# Fitting an antibody to HPr, one substitution at a time

The target is the HPr family phosphocarrier protein from Bacillus mesophilus: MKSGRINAKDMVTIVQTANNFKSSIVLHVENKIVDVKSFLGLTVSLLSKSSPYKLEVHGDDEEVAKKEMKEAFKEYGIEVEV

The starting binder is an antibody Fv: VH: QVQLVQSGAEVKKPGSSVKVSCKASGGSFRNSYVSWVRQAPGQGLEWMGWIVPILNMPNYAQKFQGRVIITADESSNTAYMELNSLKSEDTAVYYCAKWDYGTYYDSDYNPDGNSPIWGQGTMVTVSS VL: DIVLTQTPLSLPVSLGDQASISCRSSQSLLGRYGNTKLHWYLQKPGQSPKLLIYKVSNRASGVPDRFSGSGSGTDFTLKISRVEAEDLGVYFCSQETITAEYTFGAGTKLELK

Predicted complex (target, then binder):
């Protein structure tokens, strides 16, 4: 597990993973909904807001996307509910 | 309405520095990044960098790395761009632009992030 | 690293004409599932640029439906079905990287004959 705060390269990795899927992928955090395919929106959400984080995934490949995205976040110590 | 108001025109000598300010009025930078773009007279647009003000996290175009410093004071809703070691080819209008990122229910601003707001531009002239 | 080449650099028109502006990228901008970050701006004389079209084909808020964008890979087109006086100015294409870094084309001036 990576120590310290998640950095810009880690955010790019998460965004690139999200962009591999046809499904829409959004993160619910506090009272906001953020497109996980957006680097800057995701970065601000993860660095300035607190858990819980909830993924909402809809589309033809949503089951694979849910699994892969949950693992992608977890690699950087970020727990998301699906 | 949110507006970006930039500092006034400046005339500078080669080798000096300029610092342009960009203040948001009627809104905040809380869910935004601020991009800096310049346009030399009669020429196209050139991206210089951005900053995420709430994180104080800048990113610079490679051409300007080492010469530009982009900062922000989130509490005053003001971003700054400082360009050092000025040359005559740095003569341009300098724009700030505010982009909102990825939030649907932001109480301060409700954009989808698709329509940036531009400042009025700041003419910087570098001459003898 | 990406160079965007616009053609033509000047496009004289009469009001009511259809106008078509090309933007060609030096590298493929293939995005997955509507994520090709190729955008179009209009800059009117004495004004800041304004976003017209984002992600190839989506009109920004308040942009009339006479503006349309299309394309993929390396070739992109902005069309104006019936040019109006308020459409005159310089049109720029731009591309945006995953980290919101931008490159702009040199511009196409839409002007009256």
């Amino acid at each position: 597990m990576k120590s310290g705060r998640i950095n810009a390269k880690d955010m790019v990795t998460i965004v690139q993973t999200a962009n591999n899927f046809k499904s829409s992928i959004v993160l619910h955090v506090e009272n906001k909904i953020v497109d996980v395919k957006s680097f800057l929106g995701l970065t601000v959400s993860l660095l300035s807001k607190s858990s819980p984080y909830k993924l909402e995934v809809h589309g033809d490949d949503e089951e694979v996307a849910k699994k892969e995205m949950k693992e992608a976040f977890k690699e950087y110590g970020i727990e998301v509910e699906v | 309405q949110v507006q970006l108001v930039q500092s006034g025109a400046e005339v500078k000598k080669p080798g000096s520095s300029v610092k342009v300010s960009c203040k948001a009025s009627g809104g905040s930078f809380r869910n935004s990044y601020v991009s800096w773009v310049r346009q030399a007279p009669g020429q196209g647009l050139e991206w210089m960098g951005w900053i995420v003000p709430i994180l104080n996290m800048p990113n610079y175009a490679q051409k300007f790395q080492g010469r530009v410093i982009i900062t922000a004071d989130e509490s005053s809703n003001t971003a700054y761009m400082e360009l050092n070691s000025l040359k005559s080819e740095d003569t341009a209008v300098y724009y700030c632009a505010k982009w909102d990122y990825g939030t649907y229910y932001d109480s301060d601003y409700n954009p989808d992030g698709n329509s940036p707001i531009w400042g009025q531009g700041t003419m910087v002239t570098v001459s003898s | 690293d990406i160079v965007l080449t616009q053609t033509p650099l000047s496009l004289p028109v009469s009001l009511g004409d259809q106008a078509s502006i090309s933007c060609r990228s030096s590298q493929s901008l293939l995005g997955r599932y509507g994520n090709t970050k190729l955008h179009w701006y209009l800059q009117k004389p004495g004004q800041s640029p304004k976003l017209l079209i984002y992600k190839v084909s989506n009109r920004a808020s308040g942009v009339p439906d006479r503006f349309s964008g299309s394309g993929s890979g390396t070739d992109f087109t902005l069309k104006i079905s019936r040019v109006e006086a308020e459409d005159l100015g310089v049109y720029f294409c731009s591309q945006e990287t995953i980290t919101a870094e931008y490159t702009f084309g040199a511009g196409t001036k839409l002007e009256l004959k």

In the starting model, the Fv sits over a greasy helical patch made of target F39, L40, G41, V44 and L47. CDR-H2 and CDR-H3 cover much of it, and CDR-H3 also reaches the strand carrying target K32 and I33. The VL loops meet target V15, Q16 and N19 through K22, and share the central patch.

Every structure and outcome here comes from prediction, not measurement. Residues are numbered sequentially along each chain, without an antibody numbering scheme. Each step is compared with the template, the best design so far.

## Step 1

Would dropping VH L55M/D106E/S107N with VL T99G mean missing a better binder?

Result: No, predicted binding declines.

In the template, VH L55 rests on target V44 and L47, and VL T99 on target F39, while VH D106 and S107 do little at the interface. The variant has no reliable pose. Glycine removes the side chain facing target F39, a plausible cost, but any of the four substitutions could contribute.

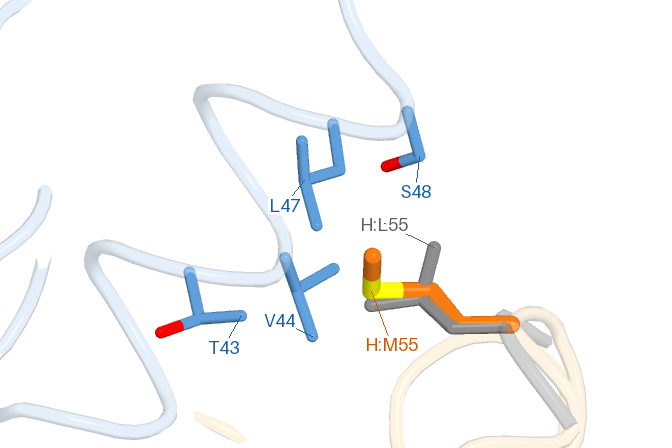
VH L55M is overlaid on the template pose near target V44 and L47, with the old side chain gray, the new one orange and target residues blue. These views use one predicted model apiece and draw its polar contacts as dashes; the text goes by what most predictions agree on, which may be fewer bonds.

## Step 2

What would you expect from VL Y33D/N35W/T99Y?

Result: Expect much weaker binding.

VL Y33 normally lies against target N20, F21 and K22, and VL N35 hydrogen-bonds to target N19. The variant trades that ring for a small charged group and puts bulky aromatics at VL 35 and 99. Lost packing and crowding are both possible, but the pose is too uncertain to tell.

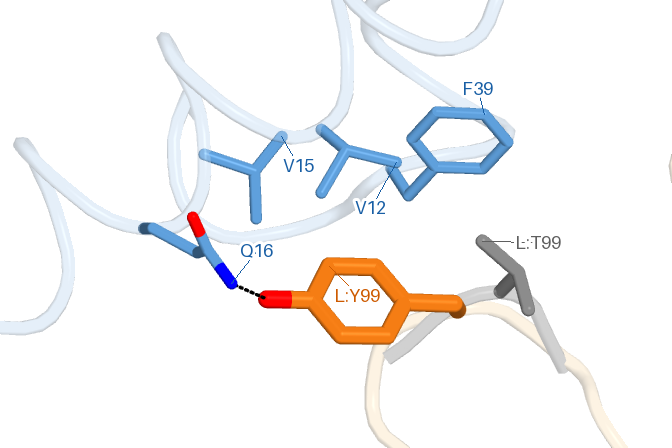
VL T99Y is shown with target V12, V15, Q16 and F39.

## Step 3

Say we engineer in VL R32K/Y33F/T99P. Gain, loss, or no real change?

Result: A large predicted loss.

VL R32 and Y33 both touch target N20 in the template, and their replacements are conservative. Proline at VL 99, beside target F39, is more drastic because it constrains the backbone. It may distort CDR-L3, though the model finds no dependable pose to check this against.

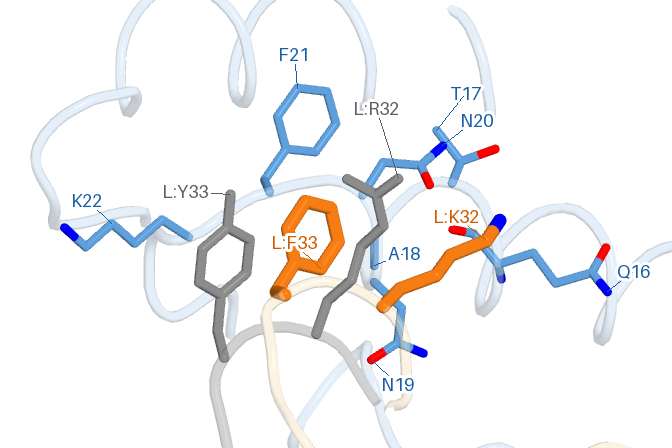
VL R32K/Y33F is overlaid on the template pose near target N20, F21 and K22.

## Step 4

Is VH T103V a favourable change?

Result: Yes, it is predicted to be favourable.

Threonine at this CDR-H3 position packs against target K32. Valine keeps that contact and adds target V34 and G41. The two side chains have nearly the same shape, so swapping a hydroxyl for a methyl probably suits the nonpolar spot between strand and helix. This variant becomes the template.

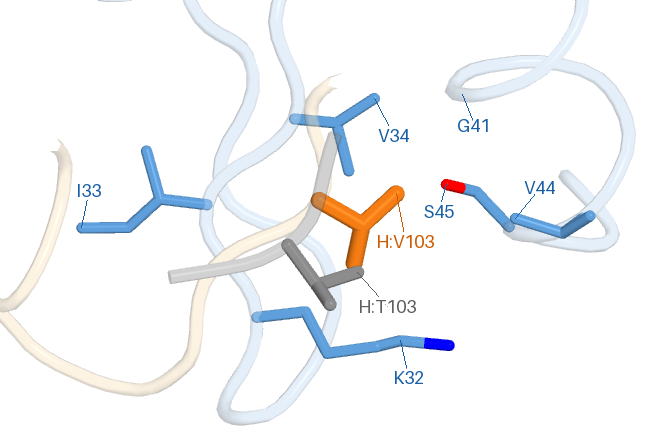
VH T103V is shown with target K32, V34 and G41.

## Step 5

Would VH M57V/V103S with VL Y33D/N35W be a gain or a loss?

Result: A large loss, by prediction.

Serine gives up the nonpolar surface of VH V103, and valine shortens VH M57, which reaches target T43. VL N35, now hydrogen-bonded to target N19, F21 and K37, loses its amide. No convincing pose emerges. The VL pair also appears in step 2, making it suspect, but it is never tested alone.

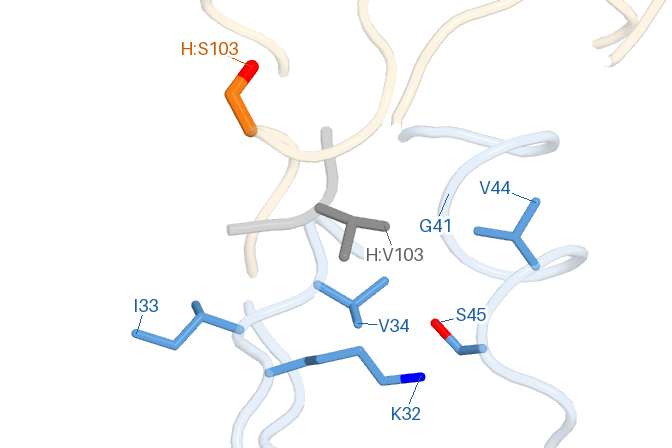
VH V103S is overlaid on the template pose near target K32, V34 and G41.

## Step 6

Does the VH G102L variant gain or lose affinity?

Result: It loses a great deal of predicted affinity.

VH G102 makes a backbone hydrogen bond with target D35. Leucine loses it and only grazes target I33 and G41. The pose shifts, and neighbouring VH Y101 loses its hold on target S38 and L40. In this template, the loop seems unable to accommodate the side chain productively.

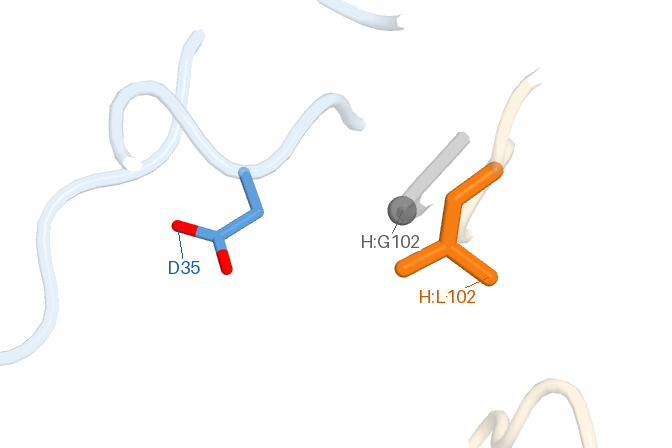
VH G102L is shown with target D35.

## Step 7

If we pass over VH Y109G, do we miss a better binder?

Result: No, modelled binding falls sharply.

VH Y109 covers target V26 and I33 on the sheet, whereas glycine makes no lasting contact. The Fv moves, and VH Y101 again lets go of target S38 and L40. The ring probably both buries nonpolar surface and steadies the long CDR-H3.

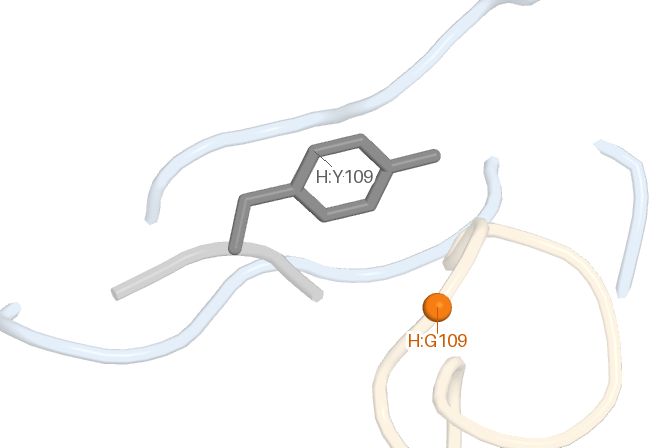
VH Y109G is shown with the old binder laid onto the new pose and no target residue near enough to draw.

## Step 8

What should we expect if VH W50L is applied?

Result: Expect far weaker binding.

The CDR-H2 tryptophan packs against target L40. Leucine makes no stable contact, and VH M57 also comes away from target T43. Being hydrophobic is apparently not enough here: the position seems to need the reach of the broad ring.

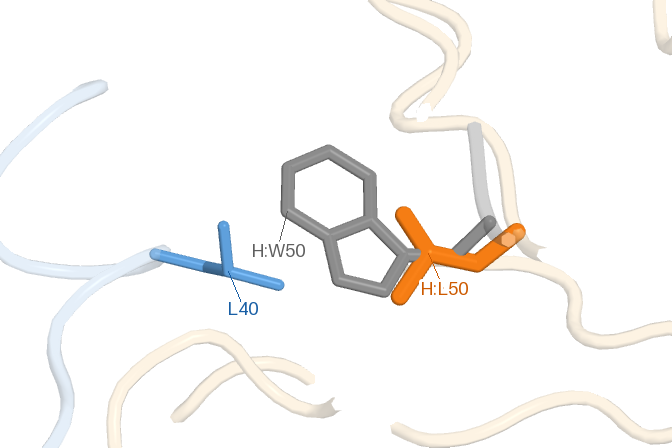
VH W50L is shown with target L40.

## Step 9

Suppose we build VH L55R/V103L/S107T. Gain, loss, or little change?

Result: A predicted loss.

Arginine at VH 55 trades packing on target V44 for packing on T43 and L47, and hydrogen-bonds to the target backbone at I6, T43 and L46. But the pose shifts, VH L103 loses the contacts valine made, and VH Y101 loses its backbone bonds to target S38 and G41. VH 107 stays uninvolved. The new bonds evidently fail to repay those losses.

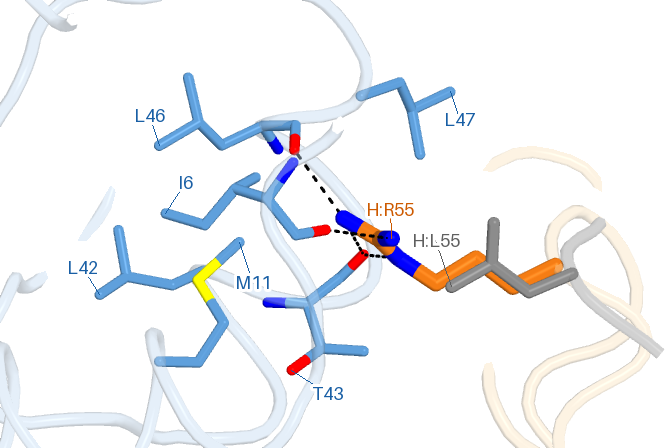
VH L55R is shown near target I6, T43, L46 and L47, with the old binder laid onto the new pose.

## Step 10

Could VH Y104V be a favourable change?

Result: No, the model finds it unfavourable.

Valine keeps this position's backbone hydrogen bond with target I33 and even adds packing on target I33 and V34. However, VH Y101 loses its bonds to target S38 and G41, and VH V103 leaves target K32. A better local fit seems to come at the expense of the surrounding loop.

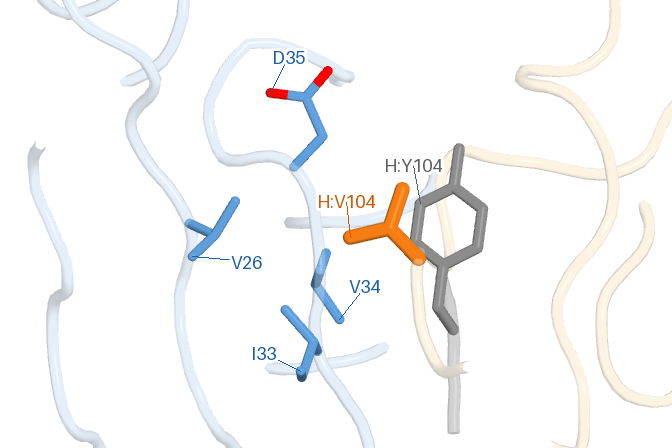
VH Y104V is shown with target I33, V34 and D35.

## Step 11

Is VH I54R/G102S/Y105F/Y109F a gain or a loss?

Result: A large computed loss.

The contacts rearrange as the pose shifts. VH 105 moves from target N31 and K32 onto V26 and I33, while VH 109 leaves those two for target H58. VH S102 lacks the glycine's bond to target D35, and VH R54, like the isoleucine before it, hardly engages. No single substitution can be blamed.

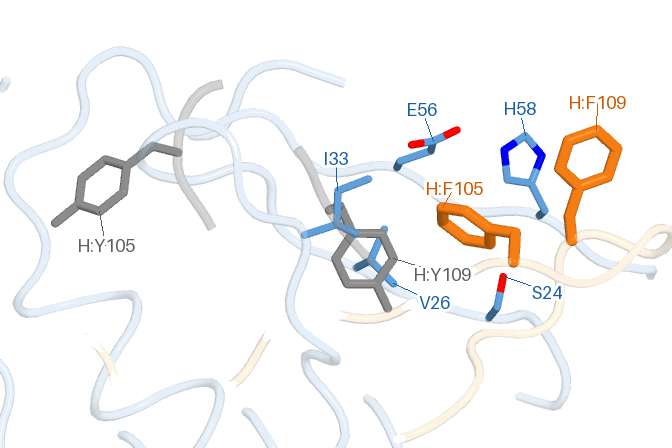
VH Y105F/Y109F is shown near target V26, I33 and H58, with the old binder laid onto the new pose.

## Step 12

Does VH I54T/D106S with VL Y33F/A100G gain or lose affinity?

Result: Its predicted affinity drops steeply.

VL F33 keeps the tyrosine's packing on target N20 and K22. VH 54 and VL 100 lose faint contacts with target V44 and L40 respectively, and VH 106 stays marginal. These small differences do not explain so large a drop.

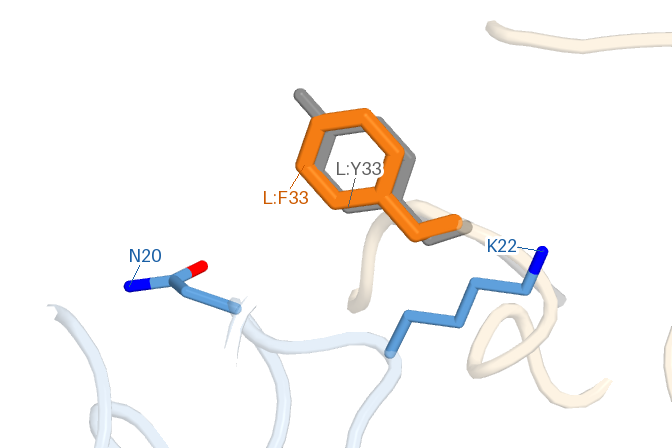
VL Y33F is shown with target N20 and K22.

## Step 13

Would leaving out VH Y101L/G113Y with VL T99I cost us a better binder?

Result: Yes, keep it; it is predicted to bind better.

VH L101 preserves the backbone bonds to target S38 and G41 and still packs on target L40 and V44, so the aromatic ring appears dispensable. VL I99 offers target F39 a greasier partner than threonine. VH Y113, like the glycine, makes no steady contact. The credit belongs to the set, and all three enter the template.

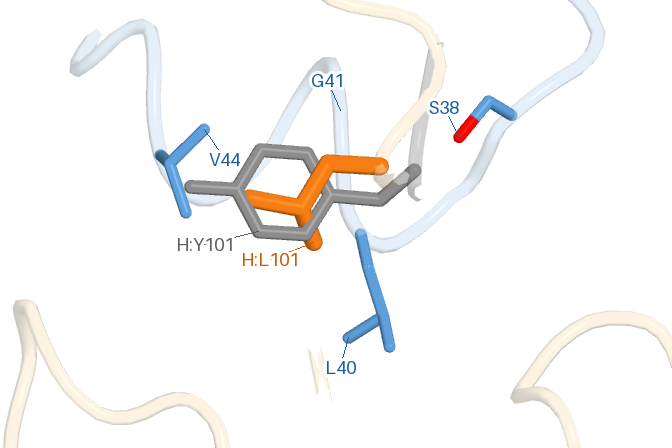
VH Y101L is shown with target S38, L40, G41 and V44.

## Step 14

What would you expect from VH G102L on this template?

Result: Expect stronger binding.

The bond to target D35 goes, as in step 6, but this time leucine packs against target K32. In the shifted pose, VH L101 gives up its backbone bonds, while VH N31 hydrogen-bonds to target K49, VH I54 meets target S48 and VH L55 meets target L47. The step 13 substitutions presumably make this arrangement accessible, a reminder that an outcome depends on its background. VH L102 carries forward.

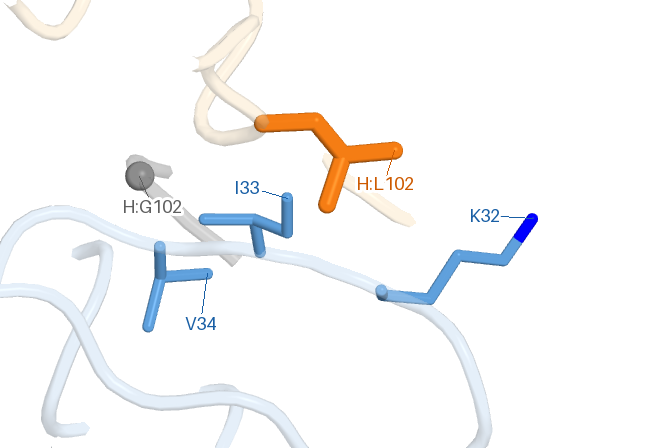
VH G102L is shown near target K32, I33 and V34, with the old binder laid onto the new pose.

## Step 15

Say we introduce VH N31D/D100E/Y105L/D112E. Gain, loss, or no real change?

Result: A predicted gain.

In CDR-H1, aspartate turns a hydrogen bond to target K49 into salt bridges with both target K32 and K49. VH L105 keeps target V26 but gives up the tyrosine's contacts with target S24, E56 and H58. Neither new glutamate touches the target steadily. Charge pairing is the likeliest explanation, though it is not isolated. All four join the template.

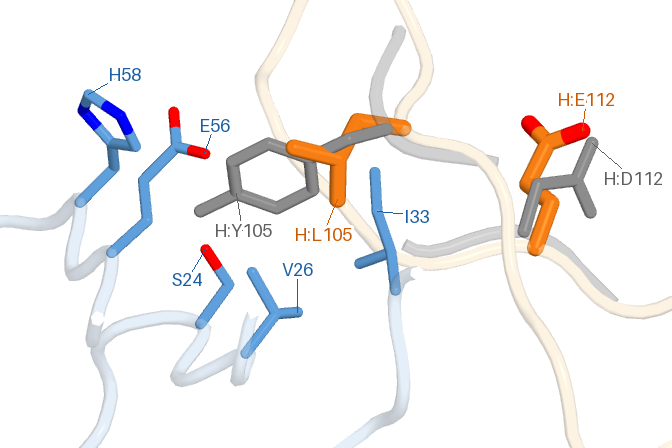
VH Y105L/D112E is shown with target S24, V26, E56 and H58.

## Step 16

Does VL A100L count as a favourable change?

Result: No, it is strongly unfavourable in the model.

Both alanine and leucine pack on target L40. With leucine, however, VH I54 and L55 lose target S48, and VH L55 also loses target T43. The extra bulk may act as a wedge that lifts CDR-H2 off the helix.

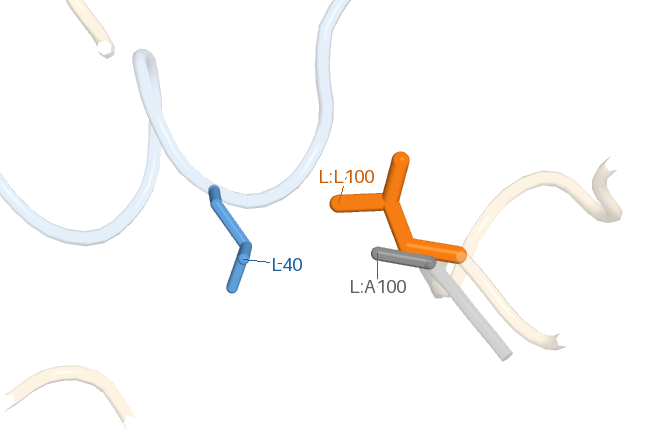
VL A100L is shown with target L40.

## Step 17

Would VL Y33L be a gain or a loss?

Result: Neither; predicted binding is about the same.

Leucine keeps the packing on target N20 and F21 but loses target K22, and VH L55 slips off target S48. A medium-sized hydrophobic side chain seems sufficient at this edge. The template retains tyrosine.

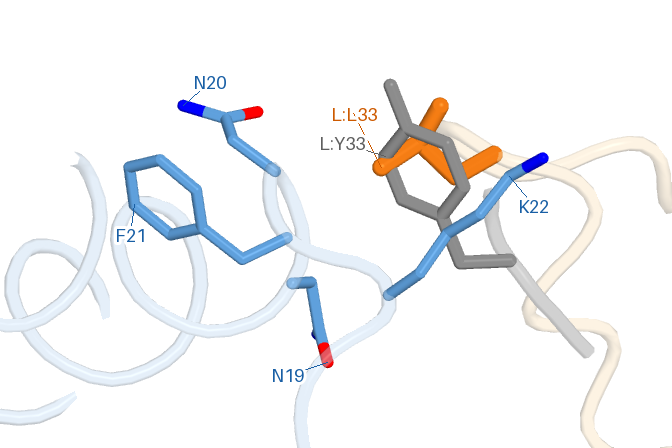
VL Y33L is shown near target N20, F21 and K22, with the old binder laid onto the new pose.

## Step 18

Does VH D31Q with VL Y33W/I98S gain or lose affinity?

Result: It loses heavily in predicted affinity.

Neutral VH Q31 forfeits both salt bridges. VL S98 abandons the isoleucine's packing on target V12, V15 and Q16, and VL W33 keeps target F21 and K22 but loses N20. Several supports go together, so their individual costs remain unknown.

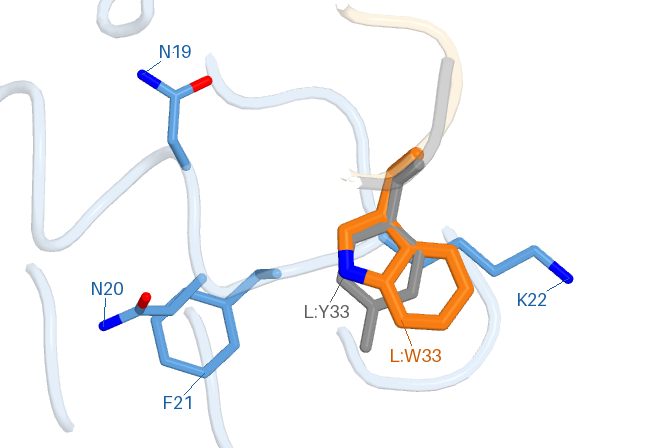
VL Y33W is shown with target N19, N20, F21 and K22.

## The final design

The best design is the template from step 15: VH: QVQLVQSGAEVKKPGSSVKVSCKASGGSFRDSYVSWVRQAPGQGLEWMGWIVPILNMPNYAQKFQGRVIITADESSNTAYMELNSLKSEDTAVYYCAKWELLVYLDSDYNPEYNSPIWGQGTMVTVSS VL: DIVLTQTPLSLPVSLGDQASISCRSSQSLLGRYGNTKLHWYLQKPGQSPKLLIYKVSNRASGVPDRFSGSGSGTDFTLKISRVEAEDLGVYFCSQETIIAEYTFGAGTKLELK

It carries VH N31D/D100E/Y101L/G102L/T103V/Y105L/D112E/G113Y and VL T99I. It is predicted to bind far better than the starting Fv, with a confidently modelled interface.

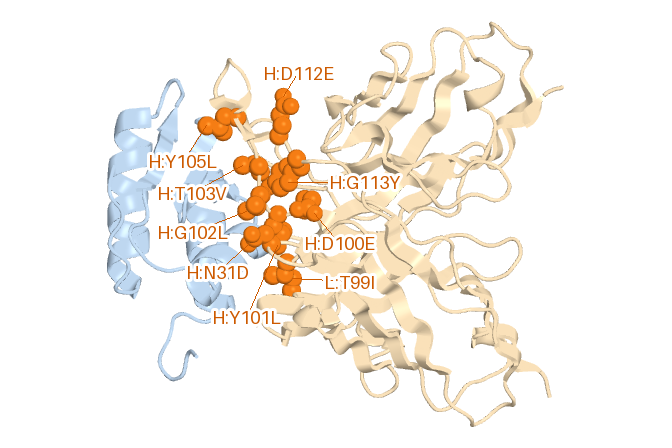
The final complex has the target in pale blue, the binder in pale orange and the changed side chains as orange spheres.

## What this target wants

The predictions favor a closely fitted hydrophobic centre around target F39 and L40: a large aromatic at VH 50, a small alanine at VL 100, and aliphatic side chains at VH 101 and VL 99. VH L55 continues that cover along target T43 to S48, and VL I98 covers target V12, V15 and Q16.

Along the sheet, they favor valine at VH 103 against target I33 and V34, and retaining the tyrosines at VH 104 and 109. Leucine at VH 102 helps only in the later background. Around the rim, the best model pairs an acid at VH 31 with target K32 and K49, and VL N35 with target N19, while VL 33 accepts tyrosine or leucine.

The changes to avoid, by these predictions, are shrinking VH W50, stripping VH Y109 to glycine and enlarging VL A100 to leucine. Be wary too of new local contacts that cost the neighbouring residues their grip.